# Mutating a minibinder against RuvA

The target is the Holliday junction branch migration complex subunit RuvA from Bacteroidales, or possibly one domain of it.

Target sequence: MIDYISGRLKTLTPTYAVIENSGIGYMVEISLQTYDFLSGKEDCTVYIQRQVNQRDGTEVDYGFSTREERELFKSITGVSGMGASSARMILSALSPSELKETILAEDTGRLKAIKGIGLKSAQRLVLELKDKMGKAEEGEAGILLRTNRNEIVEEATAALVNLGFARTNINKAVQTILKATPEASVEVIIKNALRML

Starting binder: SIEDKLKEVAVEAIREVAKEAVDNGIKVYKMAKFLDMVMARAKKILKEKGLYTPENERRVLDILVFENPLLLRTILRVLQQ

A model of the two together, with the target as the first chain:
């Protein structure tokens, strides 16, 4: 129905905002990350997702700072046993990129640490969202993930080249490190490589 | 050229401080502390190469800060691990 509202930010709290457009104040529920984004702004654009509470039929408009955050919200609410409240908690705890990283790494522990998210909900969330991301992986999401791992290796390698080590020795060290620790961060790769070079 | 030599000193100082800190399990959390460690090492390297002057020392610091800021930040993050 309403895709976005652009106007003056009249009220901002950690849980909702009021955006005025053409004399009408629109109240939208927001995540903490959207609250942080809107802090200090006089004008804003928020993307809207209307949700219906299945218990009493109450309609609530949720507002997001990006289309990406809204799409993740919609995906989370589509998971069995997940509602708008849970989706807001998740997106308050994790940025869109952090959430995608967590899902693709199957890090149920990180999801379980979020208030109101249990182990079964975390497992279900990983299973269902990874399937959706897997089906689209040959598109945008898959390219992004391969780029991120390649970027990590390239960044670590570049830093070691900039420190004056020979590229052939760097490549051998990095290969050894990734064999032992396939999900090593840039910092872990460099730290372990410094011990080997 | 002297400038090229000073750039090499800057990189060498970063490398040696980083390796020593990792080998000895030394953690460094603040850029100011890390820069102090690197500059102490750079001064030693300048003296070993017969290049030490206060001007060359200041130039190495400028090189570190203005030409190697990403490398410094990356290595600091490593030493925070």
């Amino acid at each position: 129905m309403i895709d976005y509202i652009s106007g003056r930010l009249k009220t901002l709290t950690p849980t909702y905002a009021v955006i005025e457009n053409s004399g009408i104040g629109y109240m939208v529920e927001i995540s903490l990350q959207t609250y942080d984004f809107l802090s200090g702004k006089e004008d804003c654009t928020v993307y809207i997702q209307r949700q219906v509470n299945q218990r009493d039929g109450t309609e609530v408009d949720y507002g997001f700072s990006t289309r990406e955050e809204r799409e993740l919200f919609k995906s989370i609410t589509g998971v069995s046993g997940m509602g708008a409240s849970s989706a807001r908690m998740i997106l308050s705890a994790l940025s869109p990129s952090e959430l995608k990283e967590t899902i693709l790494a199957e890090d149920t522990g990180r999801l379980k640490a979020i208030k109101g998210i249990g182990l079964k909900s975390a497992q279900r969330l990983v299973l269902e969202l990874k399937d959706k991301m897997g089906k689209a992986e040959e598109g945008e999401a898959g390219i992004l993930l391969r780029t991120n791992r390649n970027e990590i290796v390239e960044e670590a390698t570049a830093a070691l080249v900039n420190l004056g080590f020979a590229r052939t020795n760097i490549n051998k060290a990095v290969q050894t490190i990734l064999k032992a620790t396939p999900e090593a961060s840039v910092e872990v790769i460099i730290k372990n490589a410094l011990r080997m070079l | 050229s002297i400038e090229d030599k000073l750039k090499e000193v800057a990189v060498e100082a970063i490398r040696e401080v980083a390796k020593e800190a990792v080998d000895n399990g030394i953690k460094v959390y603040k850029m100011a502390k890390f820069l102090d460690m690197v500059m102490a090492r750079a001064k030693k390297i300048l003296k070993e190469k017969g290049l030490y002057t206060p001007e060359n020392e200041r130039r190495v610091l400028d090189i570190l800060v203005f030409e190697n800021p990403l490398l410094l930040r990356t290595i600091l993050r490593v030493l925070q691990q």

All structures and binding effects described here are computed, so experiments might show something different.

## A18L

Q: What does A18L do in the binder's first helix?

A: It is expected to reduce affinity sharply. Ala18 only grazes the target's Leu194, and with leucine the binder cannot be placed reliably, which suggests there is little room here. The starting design remains the parent, the best so far, on which the next mutant is built.

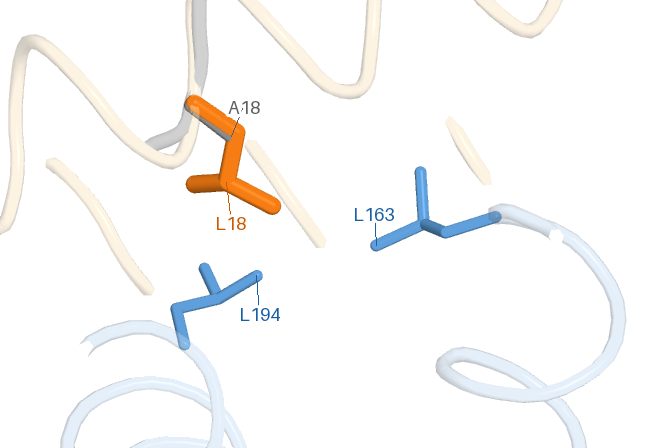
A18L overlaid on the parent's pose near target Leu163 and Leu194, with the old side chain gray, the new one orange and target residues blue. These views use one predicted model apiece and draw its polar contacts as dashes; the description keeps to bonds found in a majority of the models.

## T74R

Q: How does T74R, in helix 3, fare?

A: Predicted affinity hardly changes, so the parent stays. Thr74 brushes the target's Glu155, Ala159 and Ile190, whereas arginine forms salt bridges with Glu155 and Glu187 and rests against Val186 and Ile190. However, the binder shifts: its Arg77 loses Glu155 and its Leu71 loses Ala159. Gains and losses may cancel.

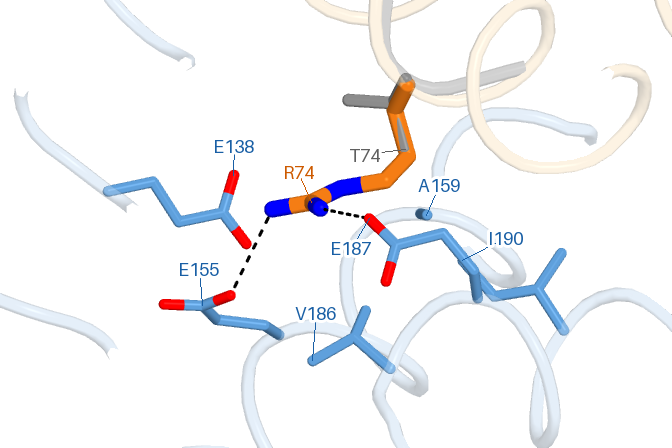
T74R with target Glu155, Ala159, Val186, Glu187 and Ile190.

## Y52D and Q81S

Q: What happens with two loop mutations, Y52D and Q81S?

A: The mutant is about level in the prediction and is not kept. Position 52 has no lasting target contact with either residue. In a shifted pose, position 81 trades packing against the target's Glu187 for a backbone hydrogen bond to Lys191.

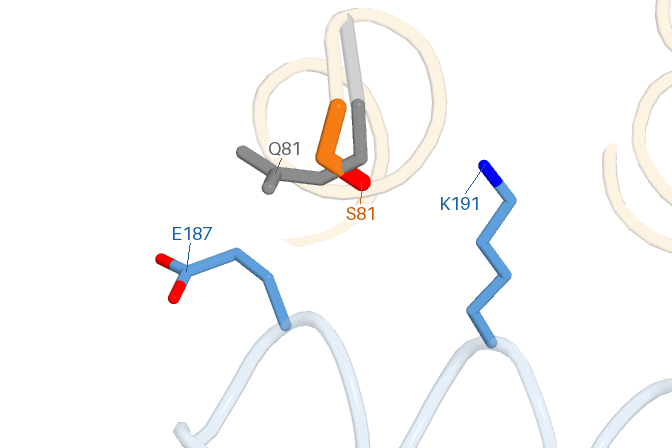
Q81S with target Glu187 and Lys191.

## P69N

Q: Does P69N, in helix 3, make a difference?

A: It is expected to enhance affinity, and this mutant becomes the parent. Neither proline nor asparagine steadily touches the target, so contacts do not explain the gain. The pose changes, perhaps because removing a rigid proline lets the helix settle differently.

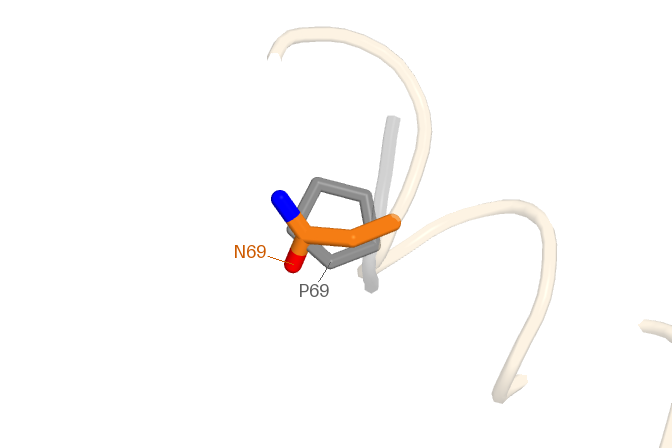
P69N, with no target residue close enough to draw.

## K19E

Q: What if K19E reverses a charge on helix 1?

A: The mutant comes out behind in the prediction and is dropped. Lys19 lies against the target's Leu194 and hydrogen-bonds to the backbone of Leu197; glutamate only skims these two and Phe165. Being shorter and unable to donate that bond probably accounts for the loss.

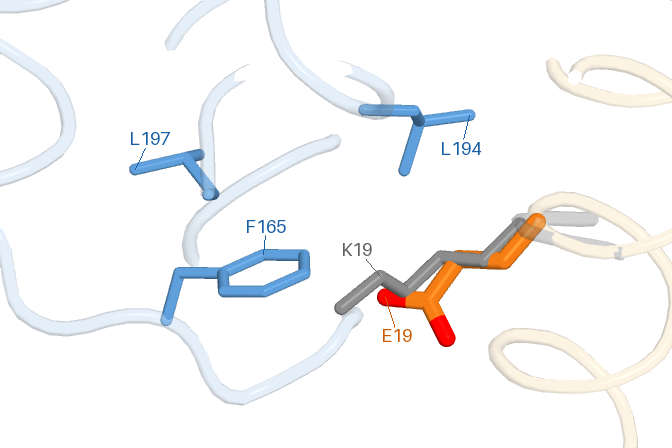
K19E with target Phe165, Leu194 and Leu197.

## R77N

Q: What is the effect of R77N in helix 3?

A: Reduced affinity is expected, so arginine stays. Arg77 forms salt bridges with the target's Glu155 and Glu187 and also packs against the latter. Short, neutral asparagine scarcely reaches Glu187, suggesting that this acidic patch needs a long, positive partner.

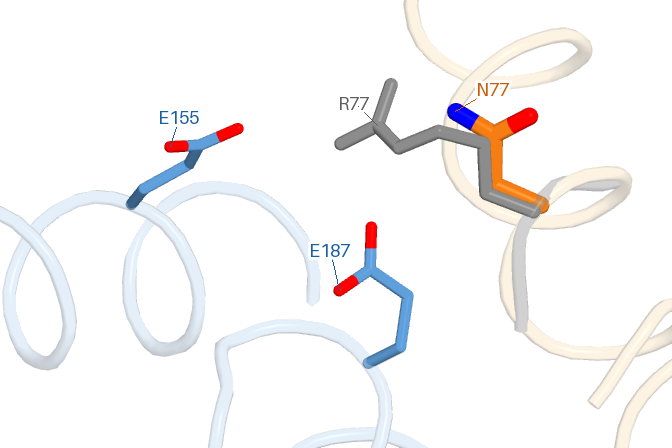
R77N with target Glu155 and Glu187.

## V78L

Q: And V78L, one residue along?

A: It falls far behind in the prediction and is discarded. Val78 nestles against the target's Glu187, Ile190 and Lys191, while the leucine mutant has no dependable pose. Both residues are hydrophobic, so the extra length or different branching is the likely problem.

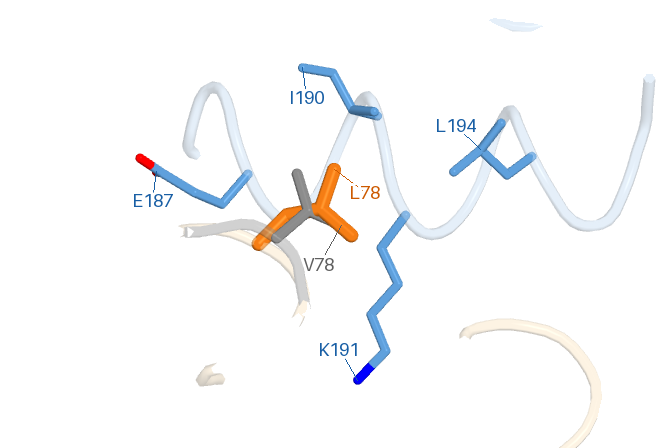
V78L overlaid on the parent's pose near target Glu187, Ile190, Lys191 and Leu194.

## V11F

Q: How does an aromatic ring on helix 1, V11F, compare?

A: It is expected to reduce affinity greatly, and valine is retained. Val11 sits against the target's Leu163, but phenylalanine makes only glancing contact with Asn162 and Leu163. The ring may be too bulky to settle there.

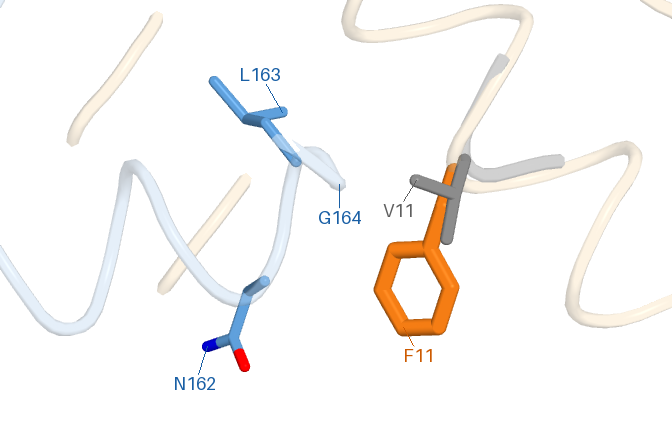
V11F with target Asn162, Leu163 and Gly164.

## I14R

Q: What comes of I14R, a turn further along helix 1?

A: The prediction puts it behind the parent, which stays. Arginine packs against the target's Leu163 as isoleucine does, but the binder moves, and its Lys19 gains a hydrogen bond to the backbone of target Leu194. A charge beside the nonpolar Leu163 may cost more than that bond returns.

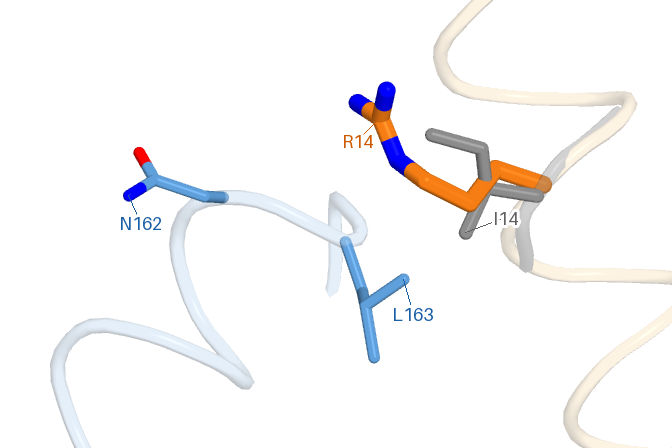
I14R with target Asn162 and Leu163.

## K19L and V22Q

Q: How do K19L and V22Q behave together on helix 1?

A: They come out far behind in the prediction, and neither is kept. Leu19 still meets the target's Leu194 but loses the hydrogen bond to Leu197. Val22 rests on target Lys191 and Arg195, whereas Gln22 leans on Lys191 and Leu194 and hydrogen-bonds to the Lys191 backbone. The pose also shifts. The lost bond echoes K19E, but either mutation could be responsible.

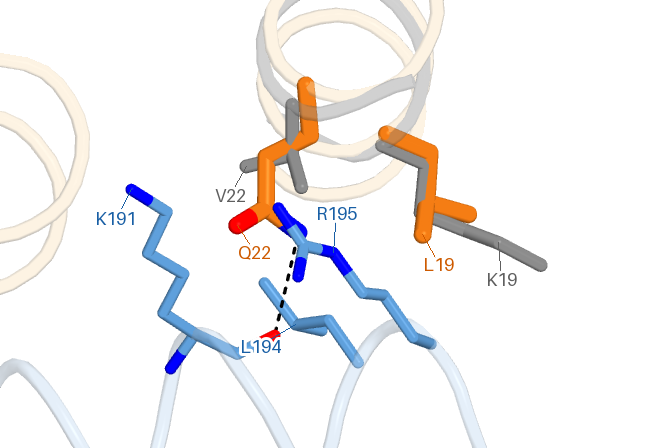
K19L and V22Q with target Lys191, Leu194 and Arg195.

## V11A

Q: What if V11A makes position 11 smaller?

A: Expected affinity is about the same, and the parent is unchanged. Alanine gives up valine's packing against the target's Leu163, only brushing that residue and Asn162. Taken with V11F, this suggests that avoiding bulk matters more here than the contact itself.

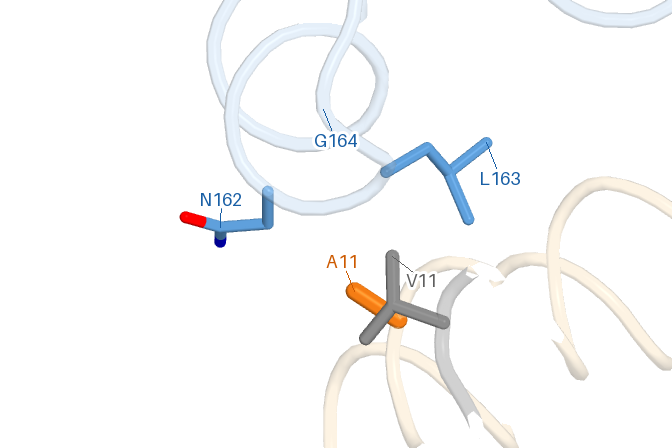
V11A with target Asn162, Leu163 and Gly164.

## L71A

Q: What does trimming a side chain on helix 3 with L71A do?

A: It is expected to reduce affinity severely, so leucine stays. Leu71 packs against the target's Ala159, Asn162 and Leu163; alanine holds no steady contact, and the binder repositions. Leu71 appears to be a hydrophobic anchor.

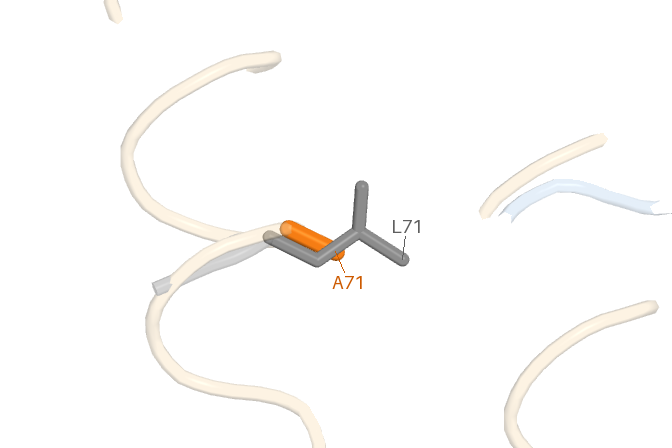
L71A, with no target residue near enough to show.

## D23M and V78A

Q: What about pairing D23M in helix 1 with V78A in helix 3?

A: The prediction is roughly a tie, and the pair is not adopted. Met23 packs against the target's Arg195, which Asp23 only grazes. Ala78 keeps target Glu187 and Ile190 but loses Lys191. Elsewhere, binder Val22 gains packing with target Leu194, and binder Gln81 gains packing with Val188 and a backbone hydrogen bond to Lys191. The new contacts may offset any cost of alanine.

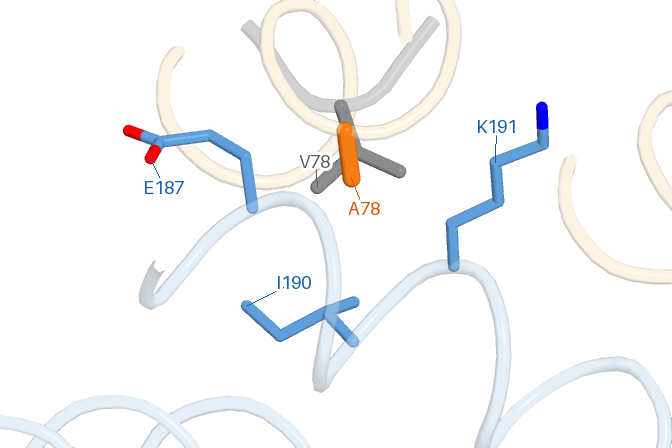
V78A with target Glu187, Ile190 and Lys191.

## F66K

Q: How does F66K, in helix 3, turn out?

A: It comes out ahead in the prediction and joins P69N in the new parent. Neither phenylalanine nor lysine has a stable target contact, leaving the gain unexplained at the interface. If the position faces solvent, a charged residue may suit it better.

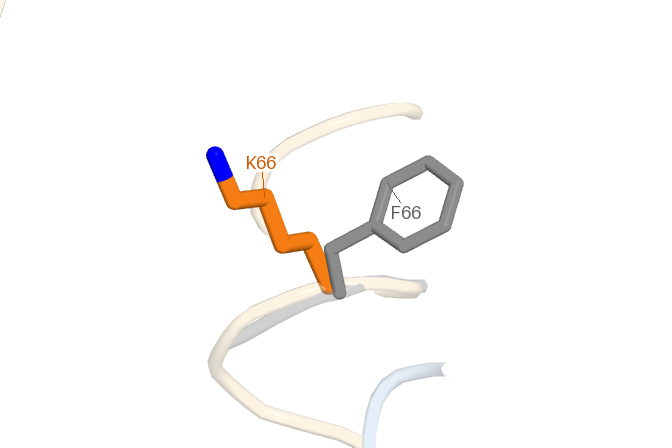
F66K, with no target residue within drawing range.

## A18E and K19I

Q: What follows from the adjacent mutations A18E and K19I?

A: A large reduction in affinity is expected, and both are rejected. In the parent, Ala18 lightly touches the target's Leu194 and Lys19 bonds to the Leu197 backbone; the mutant cannot be positioned with confidence. Crowding at 18 and a missing donor at 19 would both fit earlier mutants, though their effects cannot be separated here.

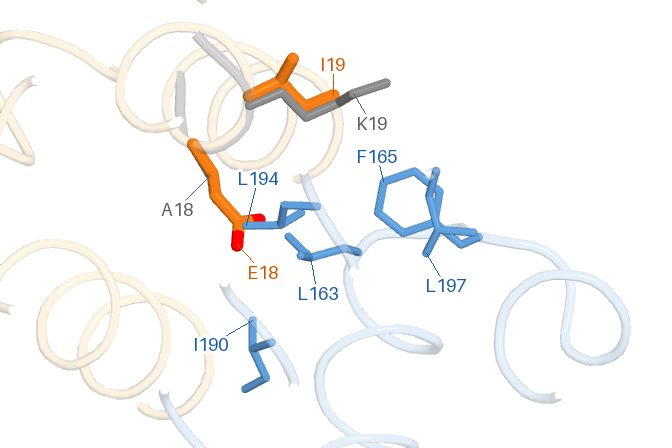
A18E and K19I overlaid on the parent's pose near target Leu163, Phe165, Ile190, Leu194 and Leu197.

## Q81S

Q: What does Q81S do without Y52D?

A: It leaves predicted affinity essentially unchanged, and glutamine stays. Again, packing against the target's Glu187 gives way to a backbone hydrogen bond to Lys191, apparently an even trade at the binder's tip.

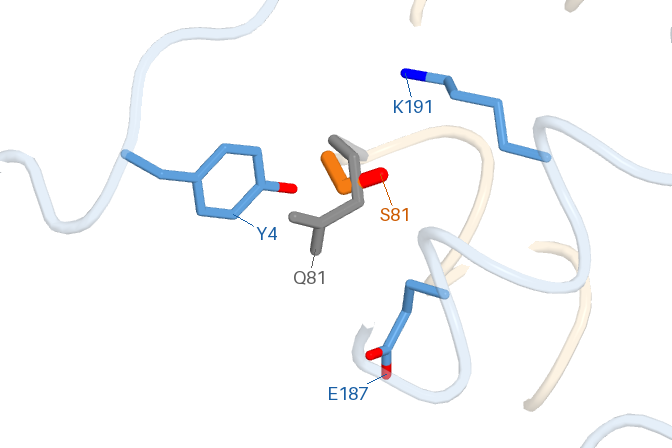
Q81S with target Tyr4, Glu187 and Lys191.

## A32P and L70K

Q: What results from A32P in helix 2 with L70K in helix 3?

A: The pair is expected to enhance affinity, and both are carried forward. Neither position steadily contacts the target before or after, so contacts offer no explanation, and neither mutation can be credited alone.

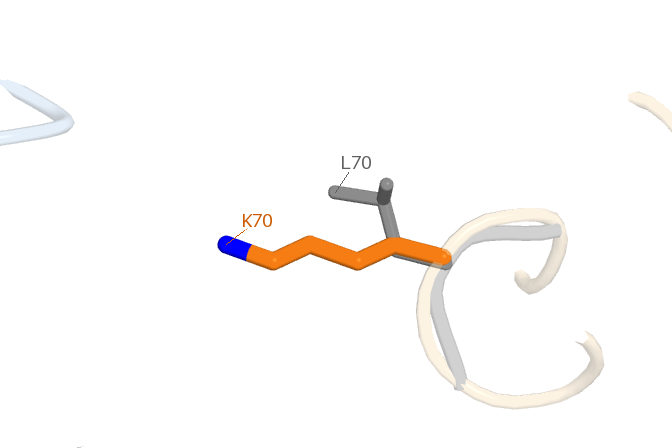
L70K, with no target residue close enough to appear.

## The design with A32P, F66K, P69N and L70K

The best design overall comes out far ahead of the start in the prediction. Its interface is confidently modelled and has the same contacts as the starting one.

Final binder: SIEDKLKEVAVEAIREVAKEAVDNGIKVYKMPKFLDMVMARAKKILKEKGLYTPENERRVLDILVKENNKLLRTILRVLQQ

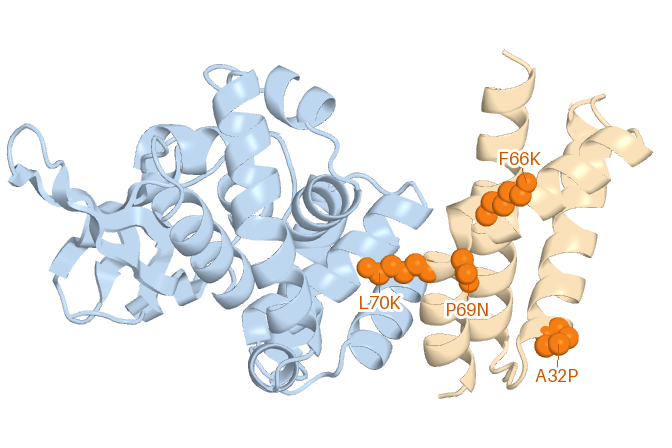
The final complex, with the target pale blue, the binder pale orange and the side chains changed by A32P, F66K, P69N and L70K as orange spheres.

## What RuvA wants from a binder

The predictions favor nonpolar side chains around the target's Leu163, notably binder Leu71 and Ile14. Binder Ile75 and Arg15 also pack there, the latter hydrogen-bonding to the Leu163 backbone, though neither is tested. The target's Glu155 and Glu187 are well served by a long, positive residue, binder Arg77, and a second arginine at 74 adds no clear benefit. Binder Lys19 supplies a donor for the backbone of target Leu197, while compact Val22 and Val78 cover the target helix from Glu187 to Arg195.

On the binder, the predictions argue against more bulk at 11, 18 or 78, arginine at 14, replacing Lys19, and shortening 71 or 77. They favor keeping this interface and adjusting positions without steady target contact: each predicted gain includes a polar or charged replacement for a nonpolar residue in helix 3.